Side-chain replacements in a minibinder against a streptococcal peptidase

The target was a peptidase from Streptococcus, possibly a single domain of it. The site was a long, mostly helical surface bearing both hydrophobic and polar side chains.

Target sequence: MSGGKVSYDSGQHEALESELKNIGDNFDNLISEYQRLQSSVDSHLEGNAATALTTELSSLLSKLQIEKDNWSTVIKNANTVEALIKAADKKSQEVVEGNKSKK

Starting 76-residue minibinder: MSAEEIEKEQKKLSKQTKSAIKEKKEAAKKIGNPKDPATEKALEEGEEIEKAVKTVEELFKEAVKEQPKKEPKKEA

Structure prediction before any mutation:
Amino acid sequence: MSGGKVSYDSGQHEALESELKNIGDNFDNLISEYQRLQSSVDSHLEGNAATALTTELSSLLSKLQIEKDNWSTVIKNANTVEALIKAADKKSQEVVEGNKSKK
Amino acid sequence: MSAEEIEKEQKKLSKQTKSAIKEKKEAAKKIGNPKDPATEKALEEGEEIEKAVKTVEELFKEAVKEQPKKEPKKEA
Repeated sequence: MSGGKVSYDSGQHEALESELKNIGDNFDNLISEYQRLQSSVDSHLEGNAATALTTELSSLLSKLQIEKDNWSTVIKNANTVEALIKAADKKSQEVVEGNKSKK
Repeated sequence: MSAEEIEKEQKKLSKQTKSAIKEKKEAAKKIGNPKDPATEKALEEGEEIEKAVKTVEELFKEAVKEQPKKEPKKEA
């Protein structure tokens, strides 16, 4: 019998963390795909619109990279909150044990 | 690879990008601190990305029209 506490964060946080990481992976895939698309444009298209397209694809790739980096910070912040909750929980347990051991 | 095939790839990526932004918005609502600056910035960046995607779509349509390849010779 697993003696798990009814903690409001343990299993739900793992599911959320997985979802957040999967979203980050989607942006990684998009970056790779847009890089490949930009190479195709450069190799196969010409003209003023194609030149502008290469520039706009570079801008889009930069925005996707910023978004990926920012999303990594979102994940880190969510994990930090969980760590703080766990640390507070341990501190409360140590206080209880300390009171019992006082002599 | 023809210009039309490249444009089809772009349209597929546009759909994937919009879907990824939507998933991000839904996941951000599940985070317990909506005022986290990183979360607010991520939502704002999604709008900028959608805008850039639309500009790419429009430029692709024009680039396909500009291609001088294949039989259409310029004969004034």

Structures and effects alike were obtained by computation, not by experiment. Each step modified the parent, the best design up to that point, and was compared with it.

Step 1. Replacing V with A at position 56 and F with L at 60, in binder helix 3, yielded a predicted binder equivalent to the parent, which was kept. A56 only grazed target L53, E56 and L57, against which valine had rested. L60 retained target L53 but lost L37 and V41. The contacts did not explain why thinner packing was tolerated.

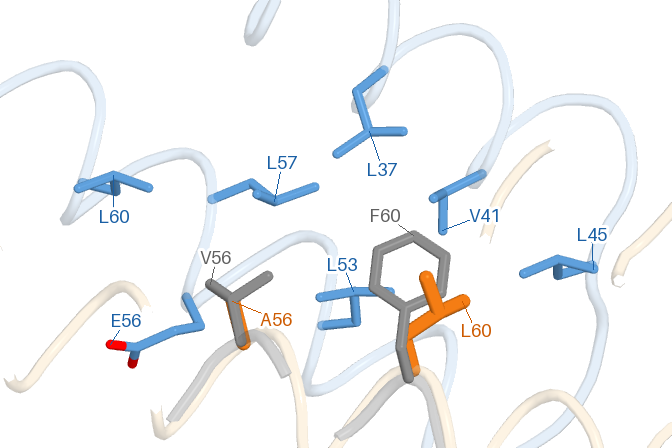
V56A and F60L near target L37, V41, L53, E56 and L57, with old side chains gray, new ones orange and target residues blue. Throughout, dashed lines are the polar contacts of just the one model drawn; the text follows the consensus of the predictions, so the two can differ.

Step 2. Next to the parent, the variant with E to Y at position 23 was predicted to bind equally well, and was set aside. This helix 1 residue still lay against target I23 but lost its hydrogen bond to N26, suggesting that the bond was dispensable.

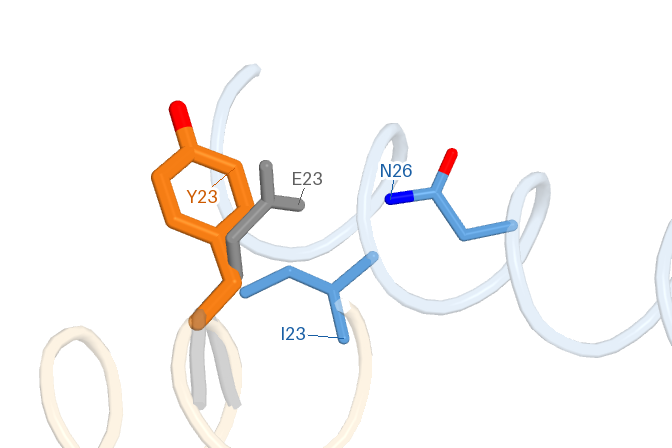
E23Y with target I23 and N26.

Step 3. In the model, A to S at position 63 with K to R at 69 left the binder no more or less sticky, and the parent stood. In helix 3, the more polar serine kept target A49 but lost A50. Loop position 69 had no lasting target contact with either side chain.

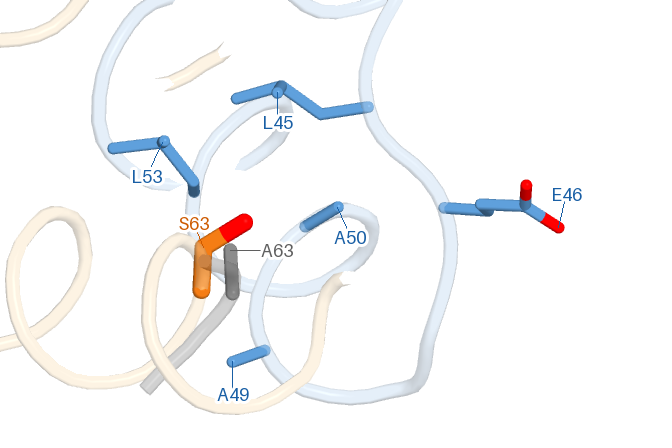
A63S near target A49 and A50.

Step 4. The variant with K to W at position 41 was expected to bind about as well as the parent, and was not adopted. Both side chains leaned from helix 2 onto target N70, so this contact apparently needed no positive charge.

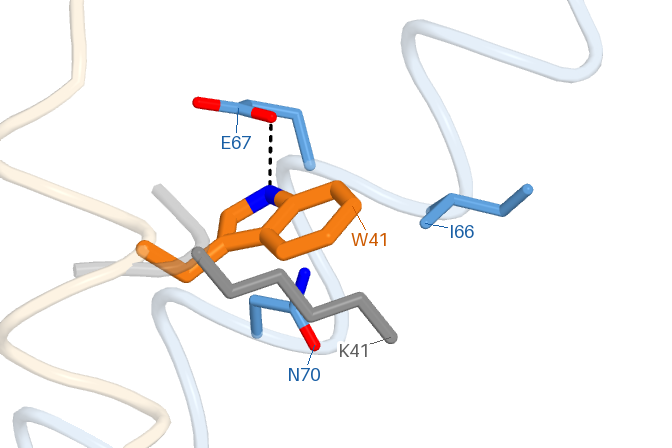
K41W with target I66, E67 and N70.

Step 5. With A to N at position 20 and E to N at 45, predicted binding improved, and this variant became the parent. In helix 1, A20 had rested on target F27. N20 instead packed against target I23 and N26, hydrogen bonding to the I23 backbone and to N26, while binder E23 lost its own bond to N26. Loop residue E45 had only brushed target I66 and E67, whereas N45 touched E67 and hydrogen bonded to it. A neutral amide plausibly suited that acidic neighbour better, but neither replacement was tested alone.

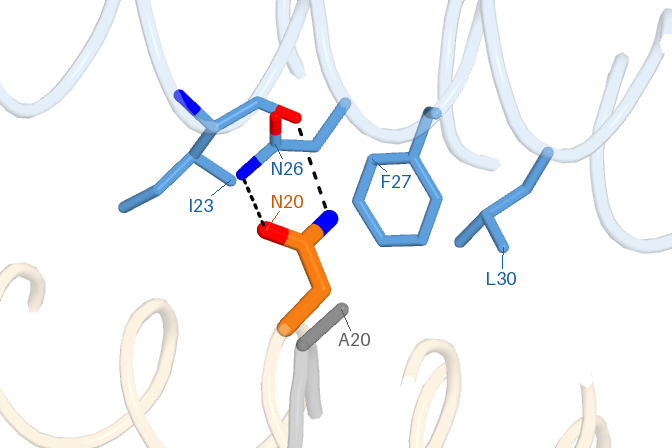
A20N with target I23, N26, F27 and L30.

Step 6. Replacing K with Y at position 30 yielded a looser binder in the prediction, and was rejected. Tyrosine preserved the helix 1 contact with target L16 but, being uncharged, could not keep the salt bridge to E19, a likely cause of the decline. Elsewhere, binder K24 lost target F27, and binder A38 lost target V74 and its backbone hydrogen bond to N70.

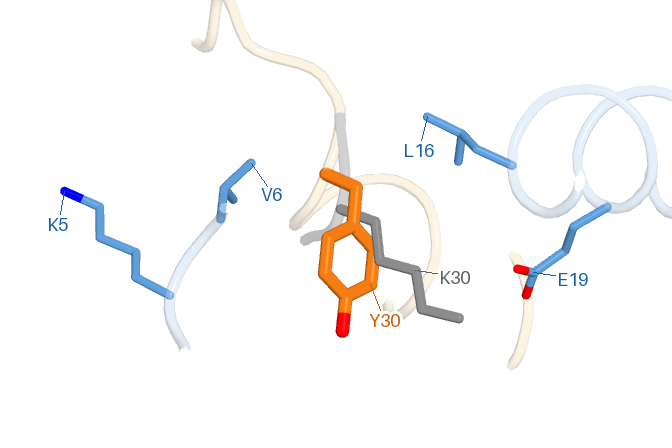
K30Y with target L16 and E19.

Step 7. Compared with the parent, the variant with A to W at position 38 was predicted to bind worse, and was dropped. In helix 2, alanine had sat against target T73 and V74, with a backbone hydrogen bond to N70. Tryptophan kept only T73, and binder D36, K41 and A42 lost their packing on target N77, N70 and W71, respectively. The large ring probably kept this segment from seating closely.

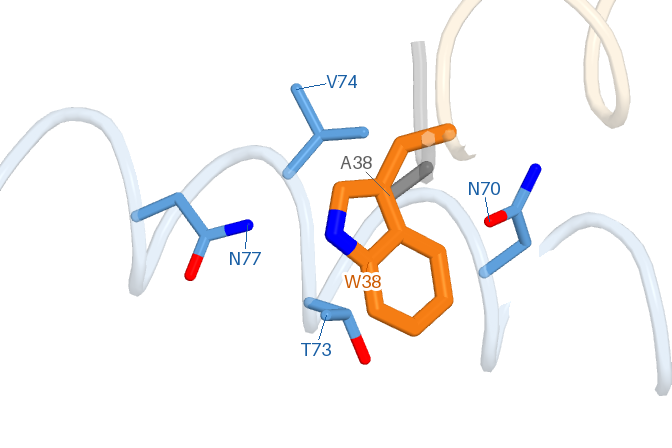
A38W with target N70, T73, V74 and N77.

Step 8. Changing L to I at position 13 made the modelled binder neither more nor less sticky, so leucine stayed. Both isomers packed from helix 1 against target E33, Y34 and L37, a patch that seemed indifferent to their branching.

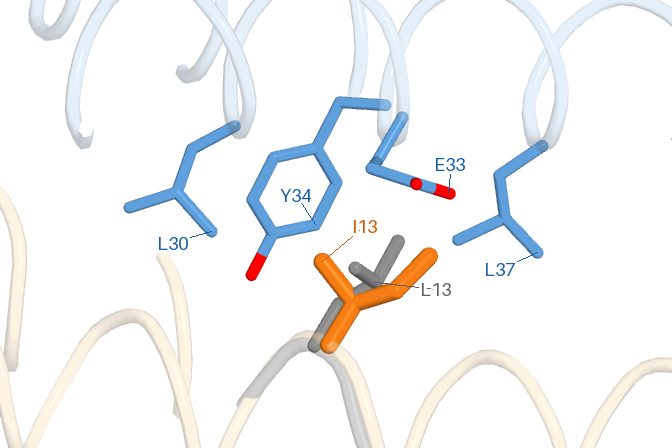
L13I with target E33, Y34 and L37.

Step 9. The variant with E to I at position 66 was expected to match the parent in binding, and was not kept. From helix 3, glutamate had hydrogen bonded to the backbone of target N48 and A49. Isoleucine retained only the packing on A49, implying that those bonds added little net benefit.

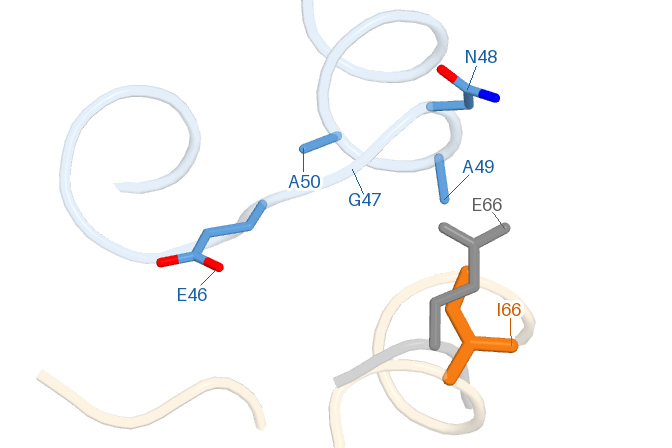
E66I with target N48 and A49.

Step 10. For the variant with K to A at position 41, predicted binding deteriorated, and lysine was retained. Alanine no longer reached target N70. Binder A38 also lost its backbone hydrogen bond to that residue, and binder D36 its packing on target N77. Since tryptophan had been tolerated in an earlier parent, reach probably mattered here more than charge.

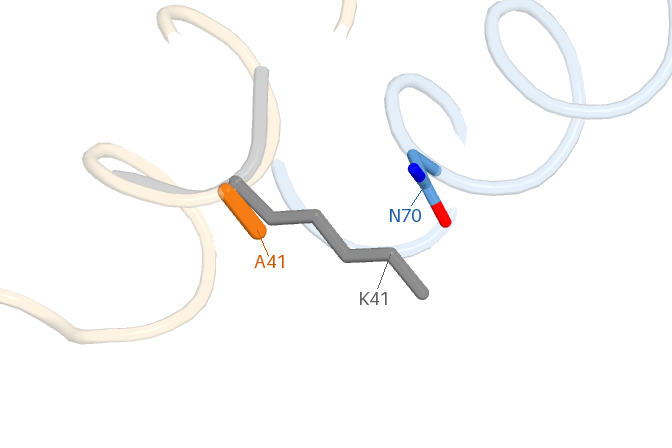
K41A with target N70.

Step 11. Replacing E with Q at position 66 gave a binder computed to be on a par with the parent, which remained in place. Glutamine reproduced the hydrogen bonds to the backbone of target N48 and A49 and the packing on A49, so the charge appeared unnecessary.

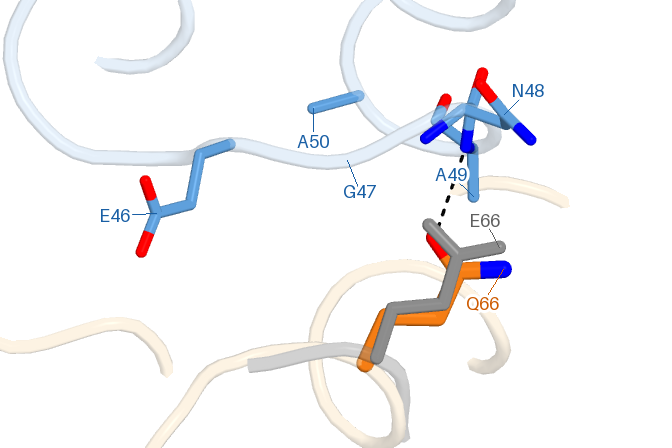
E66Q with target N48 and A49.

Step 12. Beside the parent, the variant with L to F at position 13 and E to R at 48 was predicted to bind just as well, and was not taken forward. F13 covered the same target residues, E33, Y34 and L37, although binder T17 lost its hydrogen bond to Y34. In helix 3, R48 lay against target K63, which glutamate had scarcely touched. Proximity of like charges may have offset that added contact.

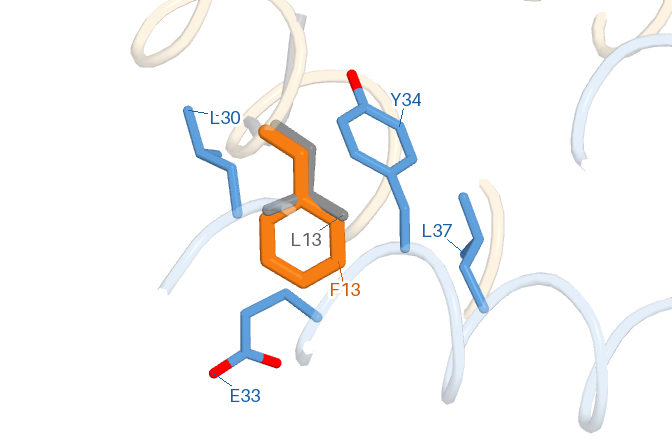
L13F with target E33, Y34 and L37.

Step 13. Together, M to K at position 1 and L to I at 59 left predicted stickiness unaltered, and neither was kept. Terminal K1 maintained contact with target H44 and added a hydrogen bond to S40. In helix 3, I59 preserved packing on target A52, L53 and E56, while binder V56 lost target L53. These changes may have been minor or may have cancelled.

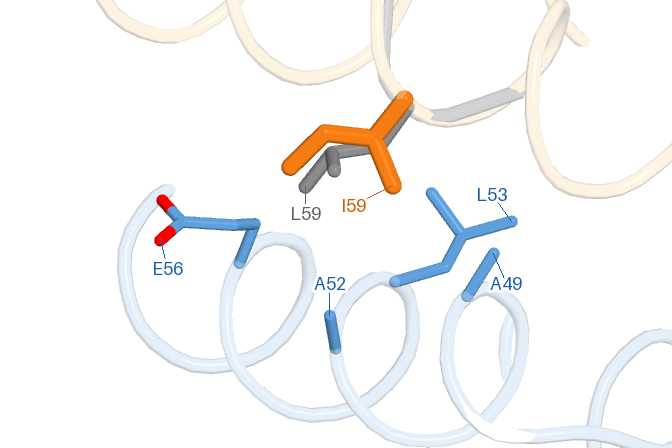
L59I with target A52, L53 and E56.

Step 14. The variant with E to D at position 66 was expected to bind about as avidly as the parent, and glutamate stayed. The shorter aspartate lost the hydrogen bonds to the backbone of target N48 and A49 and hardly touched A49. Like isoleucine, it suggested that little depended on this side chain.

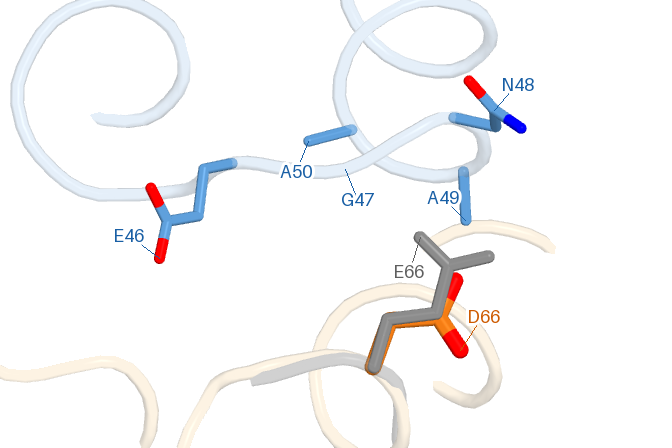
E66D with target N48 and A49.

Step 15. With Q to L at position 10, computed binding improved, and the variant became the new parent. Both side chains packed from helix 1 on target L37, but leucine presumably offered it a better hydrophobic partner than the amide did. Contacts also shifted elsewhere: binder I6 moved from target H44 to L37, L13 left L37, and N45 ceased packing on target E67. Binder A27 and I31 gained target W71 and L20, respectively, as they also had in the unfavorable step 7.

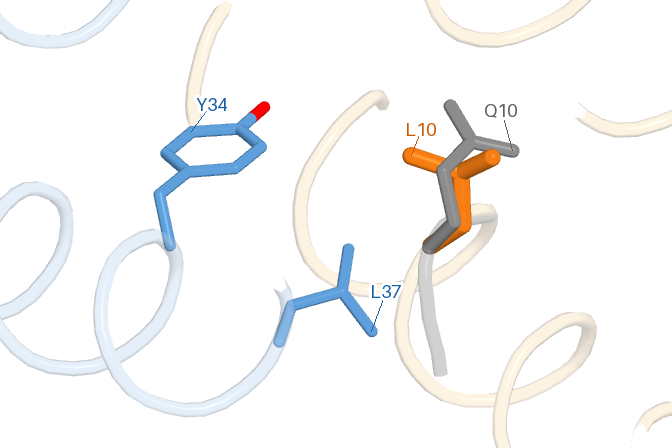
Q10L with target Y34 and L37.

Step 16. Replacing I with L at position 31 and K with R at 70 yielded a binder predicted to be looser, and both were discarded. In the loop after helix 1, I31 had rested on target L20, whereas L31 only skimmed L16, L20, V74 and A78. Binder position 70 had no stable target contact in either form. A poorer fit at 31 was the likelier cause, though it was not isolated.

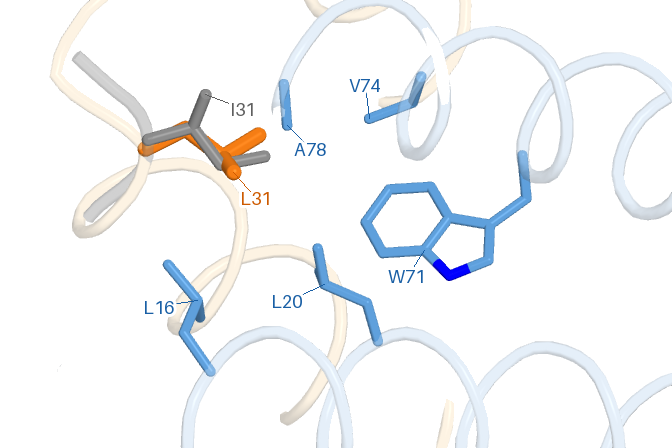
I31L with target L16, L20, V74 and A78.

Step 17. Relative to the parent, the variant with M to Q at position 1 and A to V at 42 was predicted to bind equally well, and was not adopted. Q1 rested on target H44, which methionine had only grazed. In helix 2, V42 added target E67 and N70 to the existing W71 contact. Meanwhile binder N20 gained target F27 but lost its packing on I23 and its hydrogen bond to N26, possibly offsetting the gains.

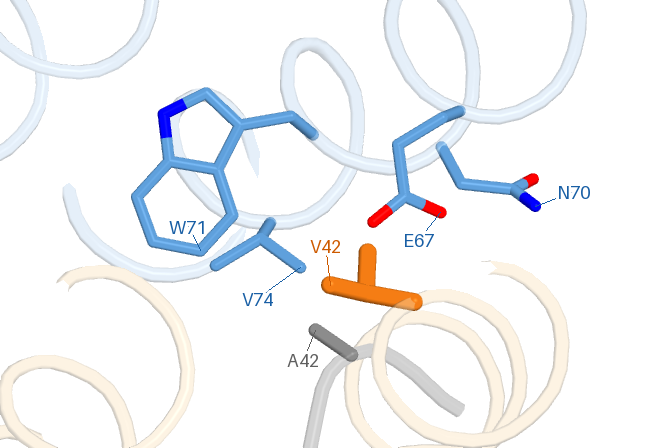
A42V with target E67, N70 and W71.

The best design was the product of step 15, carrying Q to L at position 10, A to N at 20 and E to N at 45. It was predicted to bind better than the starting design, with a confidently modelled interface.

Final sequence: MSAEEIEKELKKLSKQTKSNIKEKKEAAKKIGNPKDPATEKALENGEEIEKAVKTVEELFKEAVKEQPKKEPKKEA

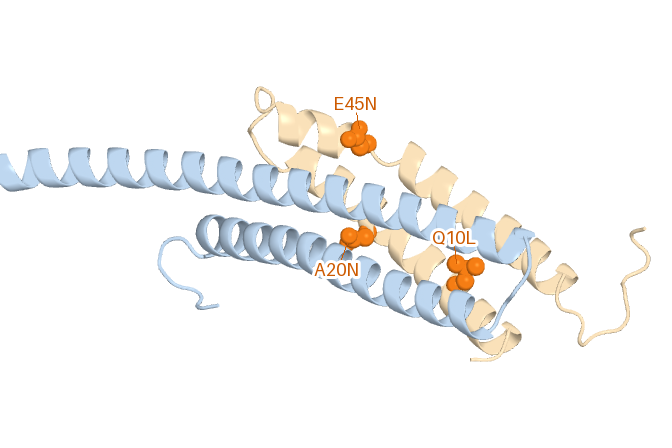
The final complex, with the target pale blue, the binder pale orange and side chains that differ from the start as orange spheres.

Overall, the predictions favored a hydrophobic residue at binder position 10 against target L37, a positive charge at 30 facing target E19, a small residue at 38 against target T73 and V74, and a side chain at 41 long enough to reach target N70. They also favored asparagines at 20 and 45 as a pair, near target N26 and E67, and more tentatively isoleucine at 31 against target L20. Binder K24 formed a salt bridge with target E67, and helix 3 covered target L53, L57 and L60 with nonpolar side chains, but K24 was never varied and helix 3 tolerated some trimming. Position 13 accepted each large hydrophobic residue tried, and 66 accepted acidic, amide and aliphatic side chains. The changes to avoid, by these predictions, were tyrosine in place of the charge at 30, a bulky ring at 38 and truncation at 41, each of which also cost the backbone hydrogen bond between binder position 38 and target N70.